The target is a methylphosphotriester-DNA--protein-cysteine S-methyltransferase from Eubacteriales, or possibly one domain of it.

Target sequence: MKMNEQEKMLAIQNRDTSYDGKFIYGVKTTKIICRPGCPAKVPLEKNIMFFDTIEEAIEKGYRPCKRCKPKFVHQSQEEK

The binder is an antibody Fv, starting from: VH: EVQLVESGGGLIQPGGSLRLSCAASGLPLRLLVMHWVRQAPGKGLEWVSVLLMLGPTHYADSVKGRFTISRNNSKNTLYLQMNSLRAEDTAIYYCARKFNGAFDSWGQGTLVTVSS VL: DIQMTQSPSSVSASVGDRVTITCRASQGISDNLAWYQQKPGKAPQLLIYAADTLQSGVPPRFSGSGSGTDFTLTITSLQPEDFASYYCQQYTGDYPWTFGGGTKVEIK

A model of the two together, with the target as the first chain:
């Protein structure tokens, strides 16, 4: 696991809202996209998938979580 | 496995200042969501503060403006700077790590007594 | 702020007894509730998170239930090591996070 993936995984497991808008993740079993601070139960690590864009996730059949309604600041780092 | 050890407690007069430390091991502190929780003698638990991985902080109203949570990642140590201390701040102070929404790792606590 | 009301404040029980502790939130918190055990002179330890999920290493005699505002911790066969104080805690999105007032489980 790369360090960036370890950080993202821990942000999810910590439900760290400071990462909201920095990335999104998908839950393989439900096909739901969530923000890192999602108040729903944290999925098992093996069921978490990362996407580069929300569009990629939607194309692969994922849909936004109704509880957390994720927003995604895509790959452009200049949106700082 | 994350392990946490608090230090820096002691006896201080009202209006004084004190800095608590929480040494972490097992994971880099920059990858943890850290909280302070306190317990007055013979009383229940009270949440004090949180430091999120990317830096944002939140505080209980009772300590806001007086306490500052911070960290030094190179020393893997969390801090609580406590200023303008009051008698009601007397408590055992615990640092705790959030995981899966709850506090799954706690230090053993350090006692702060604010008394004339 | 979300107030957590925990009852009873204390209970006297014998080894083998079934003990039930309740926790009520002043507003809905979904399943964002944890239970902690604290033995005298020690730090709290996590028993249950997400209302009903046992933390690794917690004996199966502990169980949690509830959602929304009303939650229950049950110990189905009390053991000598279970005499301790128990706290519920909500961790729904916004701060502050708040604890119940605690329940002391004492030997009869």
């Amino acid at each position: 696991m790369k360090m960036n993936e370890q950080e993202k995984m821990l942000a999810i497991q910590n439900r760290d809202t400071s990462y909201d808008g920095k990335f999104i993740y998908g839950v393989k079993t439900t096909k739901i996209i969530c923000r890192p601070g999602c108040p729903a139960k944290v999925p098992l690590e093996k069921n978490i998938m990362f996407f580069d864009t929300i569009e990629e996730a939607i194309e692969k059949g994922y849909r936004p979580c109704k509880r957390c309604k994720p927003k995604f600041v895509h790959q452009s780092q200049e949106e700082k | 496995e994350v392990q946490l050890v608090e230090s820096g407690g002691g006896l201080i007069q009202p209006g004084g200042s004190l800095r608590l430390s929480c040494a972490a091991s097992g994971l880099p502190l920059r990858l943890l969501v850290m909280h302070w929780v306190r317990q007055a003698p013979g009383k229940g638990l009270e949440w004090v503060s949180v430091l999120l991985m990317l830096g944002p902080t939140h505080y209980a109203d009772s300590v806001k403006g007086r306490f500052t949570i911070s960290r030094n990642n190179s020393k893997n140590t969390l801090y609580l700077q406590m200023n303008s201390l009051r008698a009601e701040d007397t408590a055992i102070y615990y640092c705790a790590r959030k995981f899966n929404g709850a506090f799954d790792s706690w230090g053993q606590g350090t006692l702060v007594t604010v008394s004339s | 702020d979300i107030q957590m009301t925990q009852s009873p404040s204390s209970v006297s029980a014998s080894v083998g007894d079934r003990v039930t502790i309740t926790c009520r939130a002043s507003q809905g918190i979904s399943d964002n509730l944890a239970w902690y055990q604290q033995k005298p002179g020690k730090a709290p330890q996590l028993l249950i998170y997400a209302a009903d999920t046992l933390q690794s290493g917690v004996p199966p005699r502990f169980s949690g239930s509830g959602s929304g505002t009303d939650f229950t911790l049950t110990i189905t066969s009390l053991q000598p090591e279970d005499f301790a104080s128990y706290y519920c805690q909500q961790y729904t999105g916004d701060y502050p996070w708040t604890f119940g007032g605690g329940t002391k489980v004492e030997i009869k």

The site combines helical residues (Glu7, Leu10, Gln13, Asn14, Ser18, Tyr19) with loop residues (Arg15, Asp16, Lys22, Lys41, Val42, Arg67). Binder residues are marked VH or VL and numbered sequentially along each chain; unmarked residues are the target's. All structures and binding changes here are computed, and none is confirmed by measurement. Each round modifies the parent, the best design so far.

## Round 1: VH 53 and VL 91

Problem: Histidine stands in place of VH Met53, which contacts Leu10, Ala11, Asp16 and Tyr19, and aspartate in place of VL Tyr91, which rests against Arg15. In which direction does this push binding?

Solution: Sharply downward, by prediction. No reliable complex emerges, so neither replacement can be singled out. The parent stays.

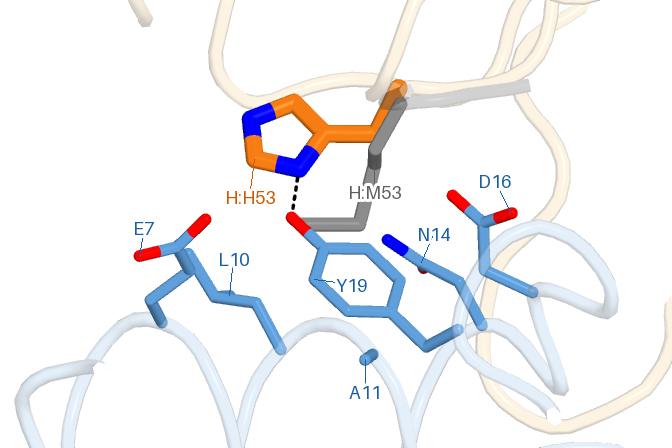
Histidine in place of VH Met53 near Leu10, Ala11, Asp16 and Tyr19, with the old side chain gray, the new one orange and the target blue. Each close-up shows one of several predicted models, with close polar atoms joined by dashes; the text counts only contacts that most of the models share.

## Round 2: VH 97 and VL 91

Problem: Tyrosine replaces VH Arg97, which grazes Leu10 and Asn14, and glutamate replaces VL Tyr91 beside Arg15. Is binding impaired?

Solution: Yes, severely in the prediction, and both are discarded. Glutamate could in principle pair with Arg15, but without a dependable pose the cause remains open.

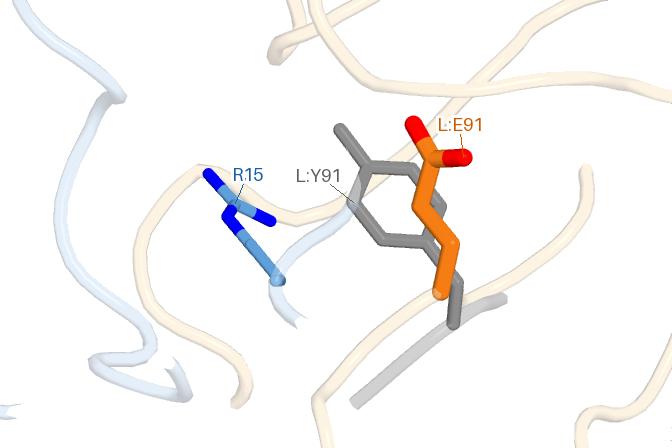
Glutamate in place of VL Tyr91, beside Arg15.

## Round 3: VH 100 and VL 30

Problem: Histidines replace VH Asn100, which shares a backbone hydrogen bond with Gln13, and VL Ser30, which hydrogen-bonds to Arg67. Would this variant bind better or worse than the parent?

Solution: It is predicted to bind better and becomes the parent. VH His100 keeps the backbone bond and packs against Gln13 and Val42, while VL His30 trades its hydrogen bond for packing against Arg67. VH Arg97 also gains a hydrogen bond to Asn14. The rings probably cover more surface, though their contributions cannot be separated.

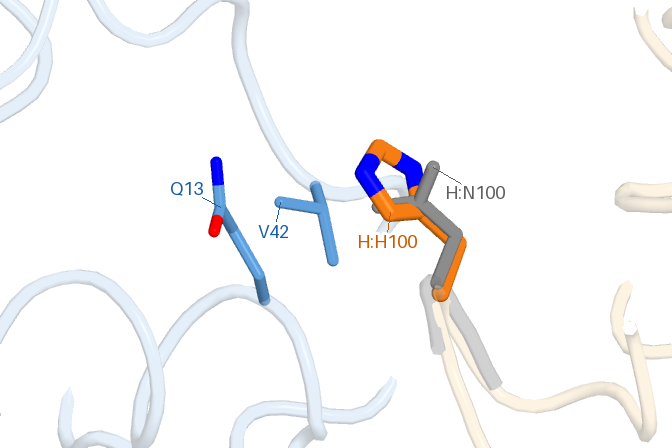
Histidine in place of VH Asn100, with Gln13 and Val42.

## Round 4: VH 52

Problem: Histidine goes in place of VH Leu52, which lies against Asp16 and Ser18 from CDR-H2. Is this an improvement or a regression?

Solution: A predicted improvement, and it is kept. Histidine retains both contacts and adds a hydrogen bond to Asp16. Giving that carboxylate a polar partner apparently outweighs losses elsewhere: VH Met53 leaves Leu10, and VL Asn32 loses a bond to the Pro39 backbone.

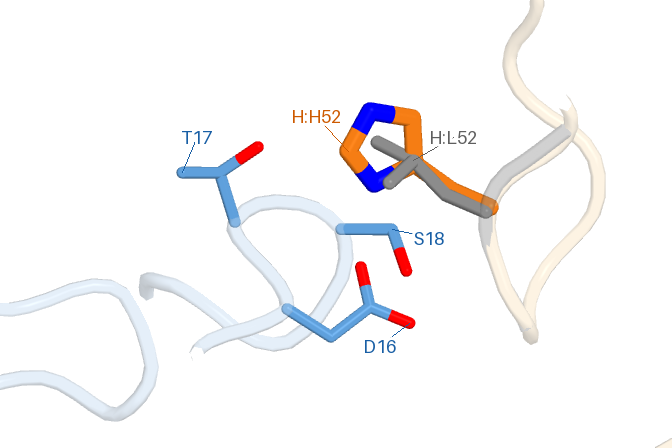
Histidine in place of VH Leu52, with Asp16, Thr17 and Ser18.

## Round 5: VH 31 and VH 97

Problem: Valine replaces VH Leu31, which packs against Glu7 and Leu10, and histidine replaces VH Arg97, which hydrogen-bonds to Asn14. Should we worry about binding?

Solution: Yes, it is predicted to worsen greatly, so the parent stands. Valine keeps Leu10 and a backbone bond to Asn14 but loses Glu7, while histidine only brushes Asn14. Both side chains may be too short to reach their partners.

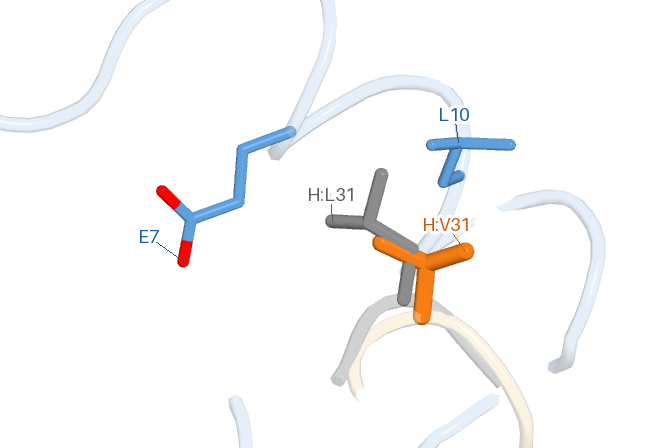
Valine in place of VH Leu31, with Glu7 and Leu10.

## Round 6: VH 53 and VL 53

Problem: Alanine replaces VH Met53, now touching Ala11, Asp16 and Tyr19, and glutamate replaces VL Thr53, which hydrogen-bonds to Lys41. Which way does binding move?

Solution: Upward, in the model, and both carry forward. Alanine gives up some packing but keeps Tyr19 and a backbone bond to Asp16. VL Glu53 and VL Asp52 both form salt bridges with Lys41. Charge pairing plausibly drives the gain, although neither replacement is tested alone.

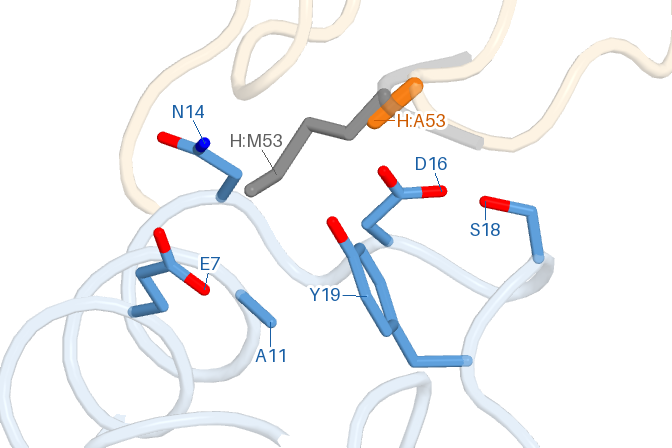
Alanine in place of VH Met53, near Ala11, Asp16 and Tyr19.

## Round 7: VH 52 and VH 100

Problem: Phenylalanine replaces VH His52, the hydrogen-bond partner of Asp16, and asparagine returns in place of VH His100, which contacts Gln13 and Val42. Does binding suffer?

Solution: Yes, heavily by prediction, and the pair is dropped. No trustworthy pose results. Asparagine was compatible with the starting complex, so suspicion leans toward phenylalanine, which is bulky and cannot hydrogen-bond to Asp16.

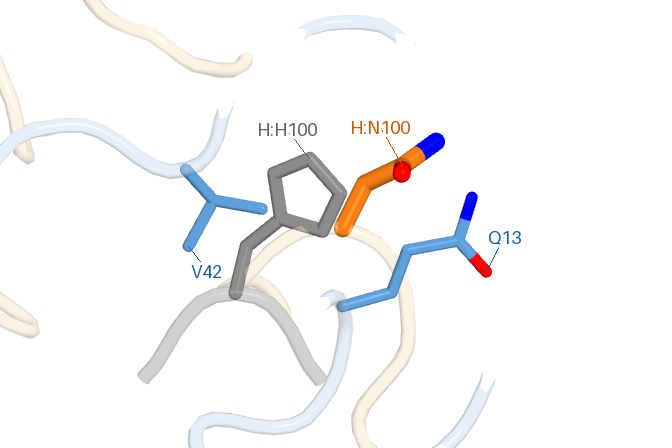
Asparagine in place of VH His100, with Gln13 and Val42.

## Round 8: VH 98

Problem: Glutamine goes in place of VH Lys98 in CDR-H3, which packs against Arg15 and hydrogen-bonds to its backbone. Would this bind better or worse?

Solution: Better, as modelled, making it the new parent. Glutamine hydrogen-bonds to the backbones of both Asn14 and Arg15. Its neutral amide probably satisfies them without placing another positive charge beside arginine.

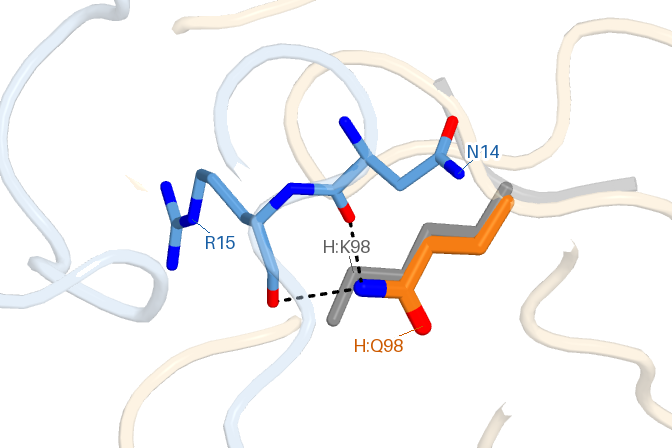
Glutamine in place of VH Lys98, with Asn14 and Arg15.

## Round 9: VH 56

Problem: Arginine goes in place of VH Pro56, which rests on Ser18. Is this an improvement or a regression?

Solution: A large predicted regression, so proline stays. The complex cannot be modelled with confidence. Proline may hold CDR-H2 in shape, or arginine may be too large here.

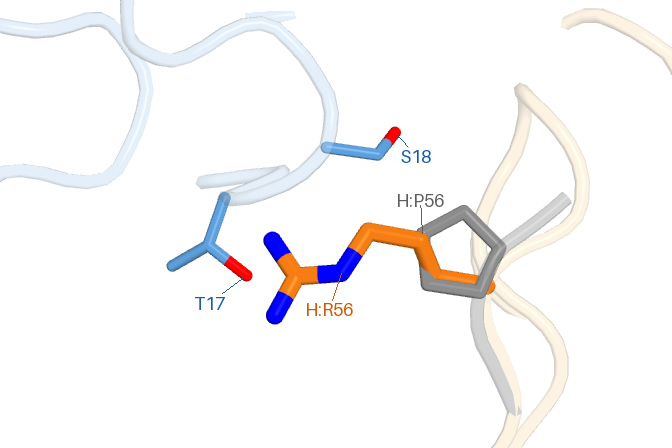
Arginine in place of VH Pro56, overlaid on the parent's pose near Thr17 and Ser18.

## Round 10: VH 98 and VL 31

Problem: Histidine replaces VH Gln98, bonded to the Asn14 and Arg15 backbones, and asparagine replaces VL Asp31, which touches Lys41. Is there cause for concern?

Solution: Yes, predicted binding falls steeply, and neither is kept. With no credible pose, the cause is uncertain. The ring may miss glutamine's backbone bonds, and asparagine removes a negative charge near Lys41.

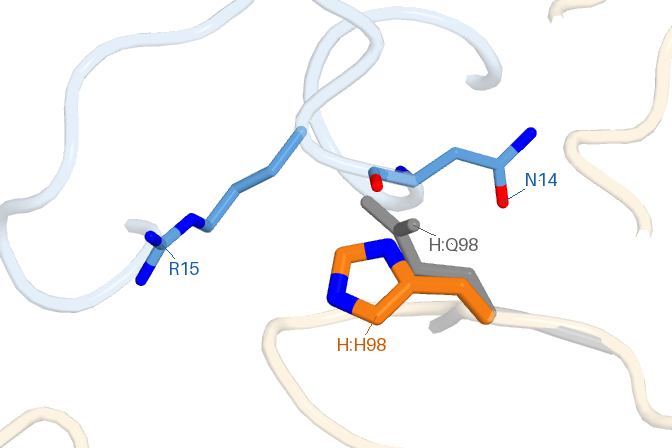
Histidine in place of VH Gln98, overlaid on the parent's pose near Asn14 and Arg15.

## Round 11: VH 53

Problem: Asparagine goes in place of VH Ala53, which touches Tyr19 and bonds through its backbone to Asp16. Where does this push binding?

Solution: Downward, by prediction, so alanine remains. Asparagine keeps those contacts and adds a hydrogen bond to Tyr19, but VH Arg30 loses its salt bridge with Glu7, and VH Leu31 its packing there. Since methionine is tolerated, polarity or shape seems a likelier obstacle than size alone.

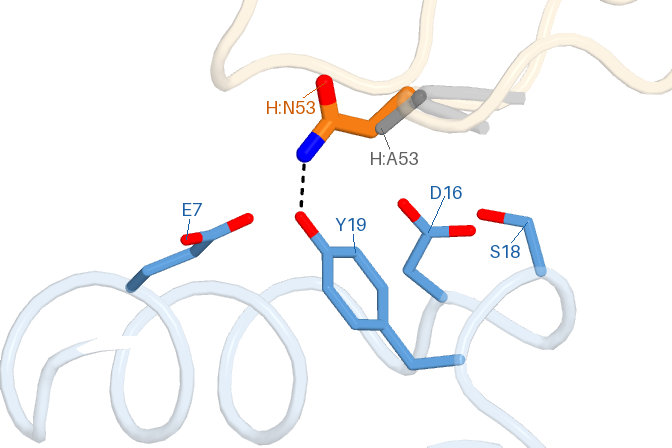
Asparagine in place of VH Ala53, with Glu7, Asp16, Ser18 and Tyr19.

## Round 12: VH 98

Problem: Glutamate goes in place of VH Gln98, the partner of the Asn14 and Arg15 backbones. Is binding impaired?

Solution: Yes, the computed loss is large, and glutamine stays. Glutamate makes only glancing contact with either residue. Unlike lysine and glutamine, it cannot donate hydrogen bonds to backbone carbonyls, which probably matters more than the nearby positive charge.

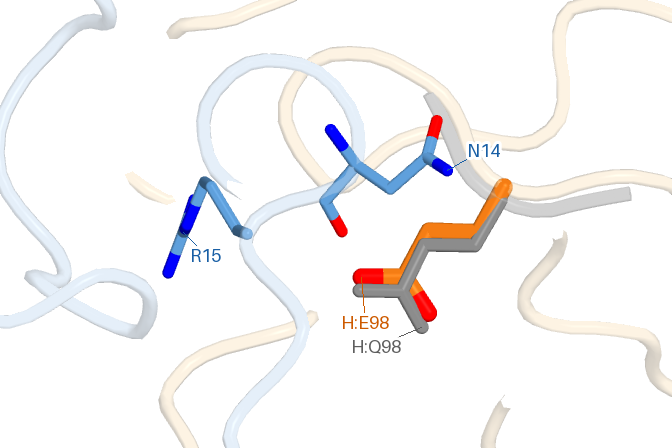
Glutamate in place of VH Gln98, with Asn14 and Arg15.

## Round 13: VL 91

Problem: Aspartate goes in place of VL Tyr91, which packs against Arg15, this time alone. Would it bind better or worse than the parent?

Solution: Neither; the prediction is about the same, and tyrosine is retained. A new salt bridge with Arg15 seems to offset the lost packing, while VL Asn32 shifts its hydrogen bond from Arg15 to Arg67. This points toward VH His53 as the difficulty in round 1, although the parent has since changed.

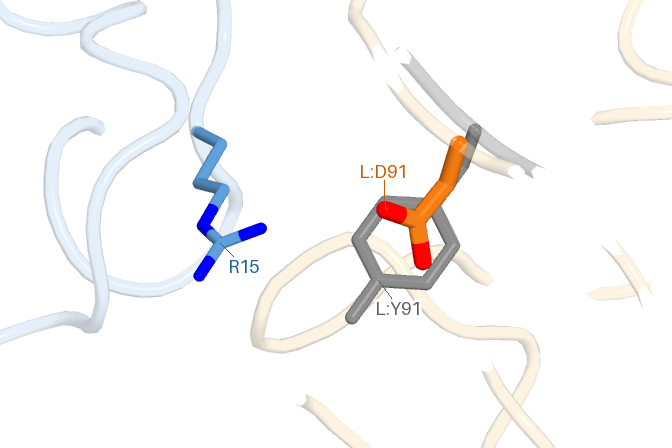
Aspartate in place of VL Tyr91, beside Arg15.

## Round 14: VH 101 and VL 30

Problem: Aspartate replaces VH Gly101, which skims Asn14 and Arg15, and tryptophan replaces VL His30, which lies against Arg67. Is this an improvement or a regression?

Solution: A major regression in the model, and both are rejected. Aspartate forms a salt bridge with Arg15 and tryptophan still packs against Arg67, but VH Arg30 loses its bridge to Glu7. These contacts do not fully explain the drop; added bulk at either position may shift the fit.

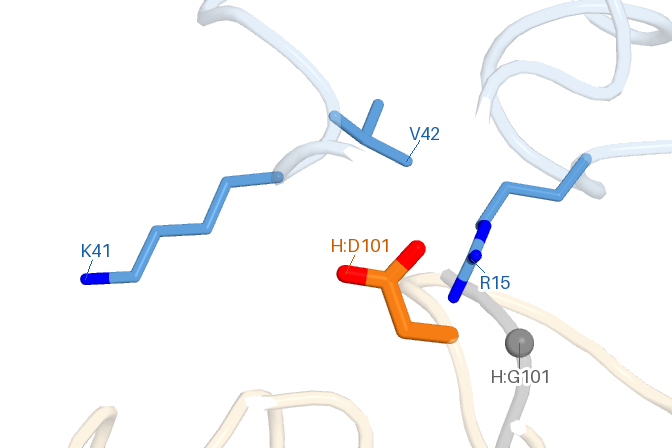
Aspartate in place of VH Gly101, with Arg15, Lys41 and Val42.

## Round 15: VH 99

Problem: Tyrosine goes in place of VH Phe99, which packs against Gln13. Should we fear for binding?

Solution: No, predicted binding is essentially unchanged, and the parent stays. Tyrosine makes the same contact, and its hydroxyl appears to add nothing.

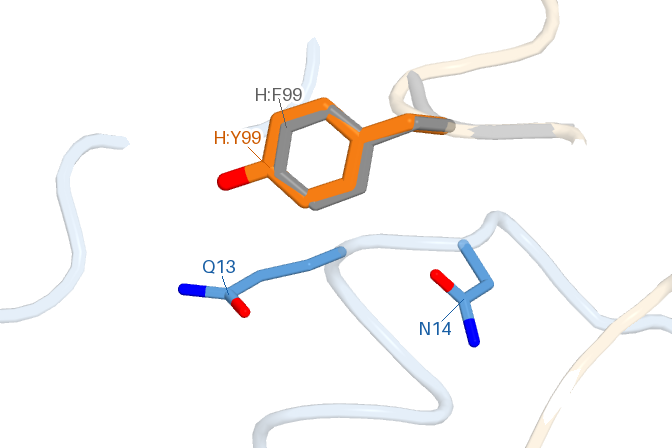
Tyrosine in place of VH Phe99, with Gln13 and Asn14.

## The resulting design

The best design comes from round 8 and is predicted to bind far better than the start, with a confidently modelled interface. It carries VH His52, VH Ala53, VH Gln98, VH His100, VL His30 and VL Glu53.

Final sequences: VH: EVQLVESGGGLIQPGGSLRLSCAASGLPLRLLVMHWVRQAPGKGLEWVSVLHALGPTHYADSVKGRFTISRNNSKNTLYLQMNSLRAEDTAIYYCARQFHGAFDSWGQGTLVTVSS VL: DIQMTQSPSSVSASVGDRVTITCRASQGIHDNLAWYQQKPGKAPQLLIYAADELQSGVPPRFSGSGSGTDFTLTITSLQPEDFASYYCQQYTGDYPWTFGGGTKVEIK

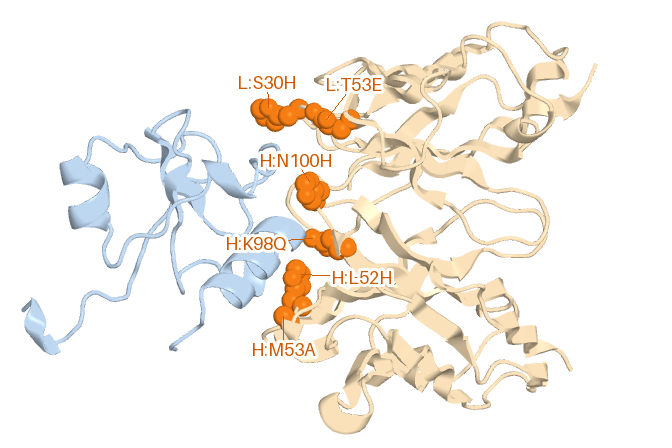
The final complex, with the target pale blue, the binder pale orange and side chains that differ from the start as orange spheres.

## What the target wants

The predictions favor hydrogen-bond donors along Asn14 to Asp16, most clearly histidine at VH 52 and neutral glutamine at VH 98. Around them, they favor keeping VH Arg30 and VH Leu31 against Glu7, VH Arg97 by Asn14, VH Leu54 and VH Pro56 on Ser18, and a nonpolar residue at VH 53. Either phenylalanine or tyrosine suits VH 99, and either tyrosine or aspartate suits VL 91.

On evidence from paired replacements, they also favor histidines at VH 100 and VL 30, and acidic CDR-L2 residues around Lys41.

They argue against glutamate at VH 98, arginine at VH 56 and asparagine at VH 53. An added hydrogen bond or salt bridge is no guarantee of better predicted binding, especially when contacts with Glu7 are lost alongside it.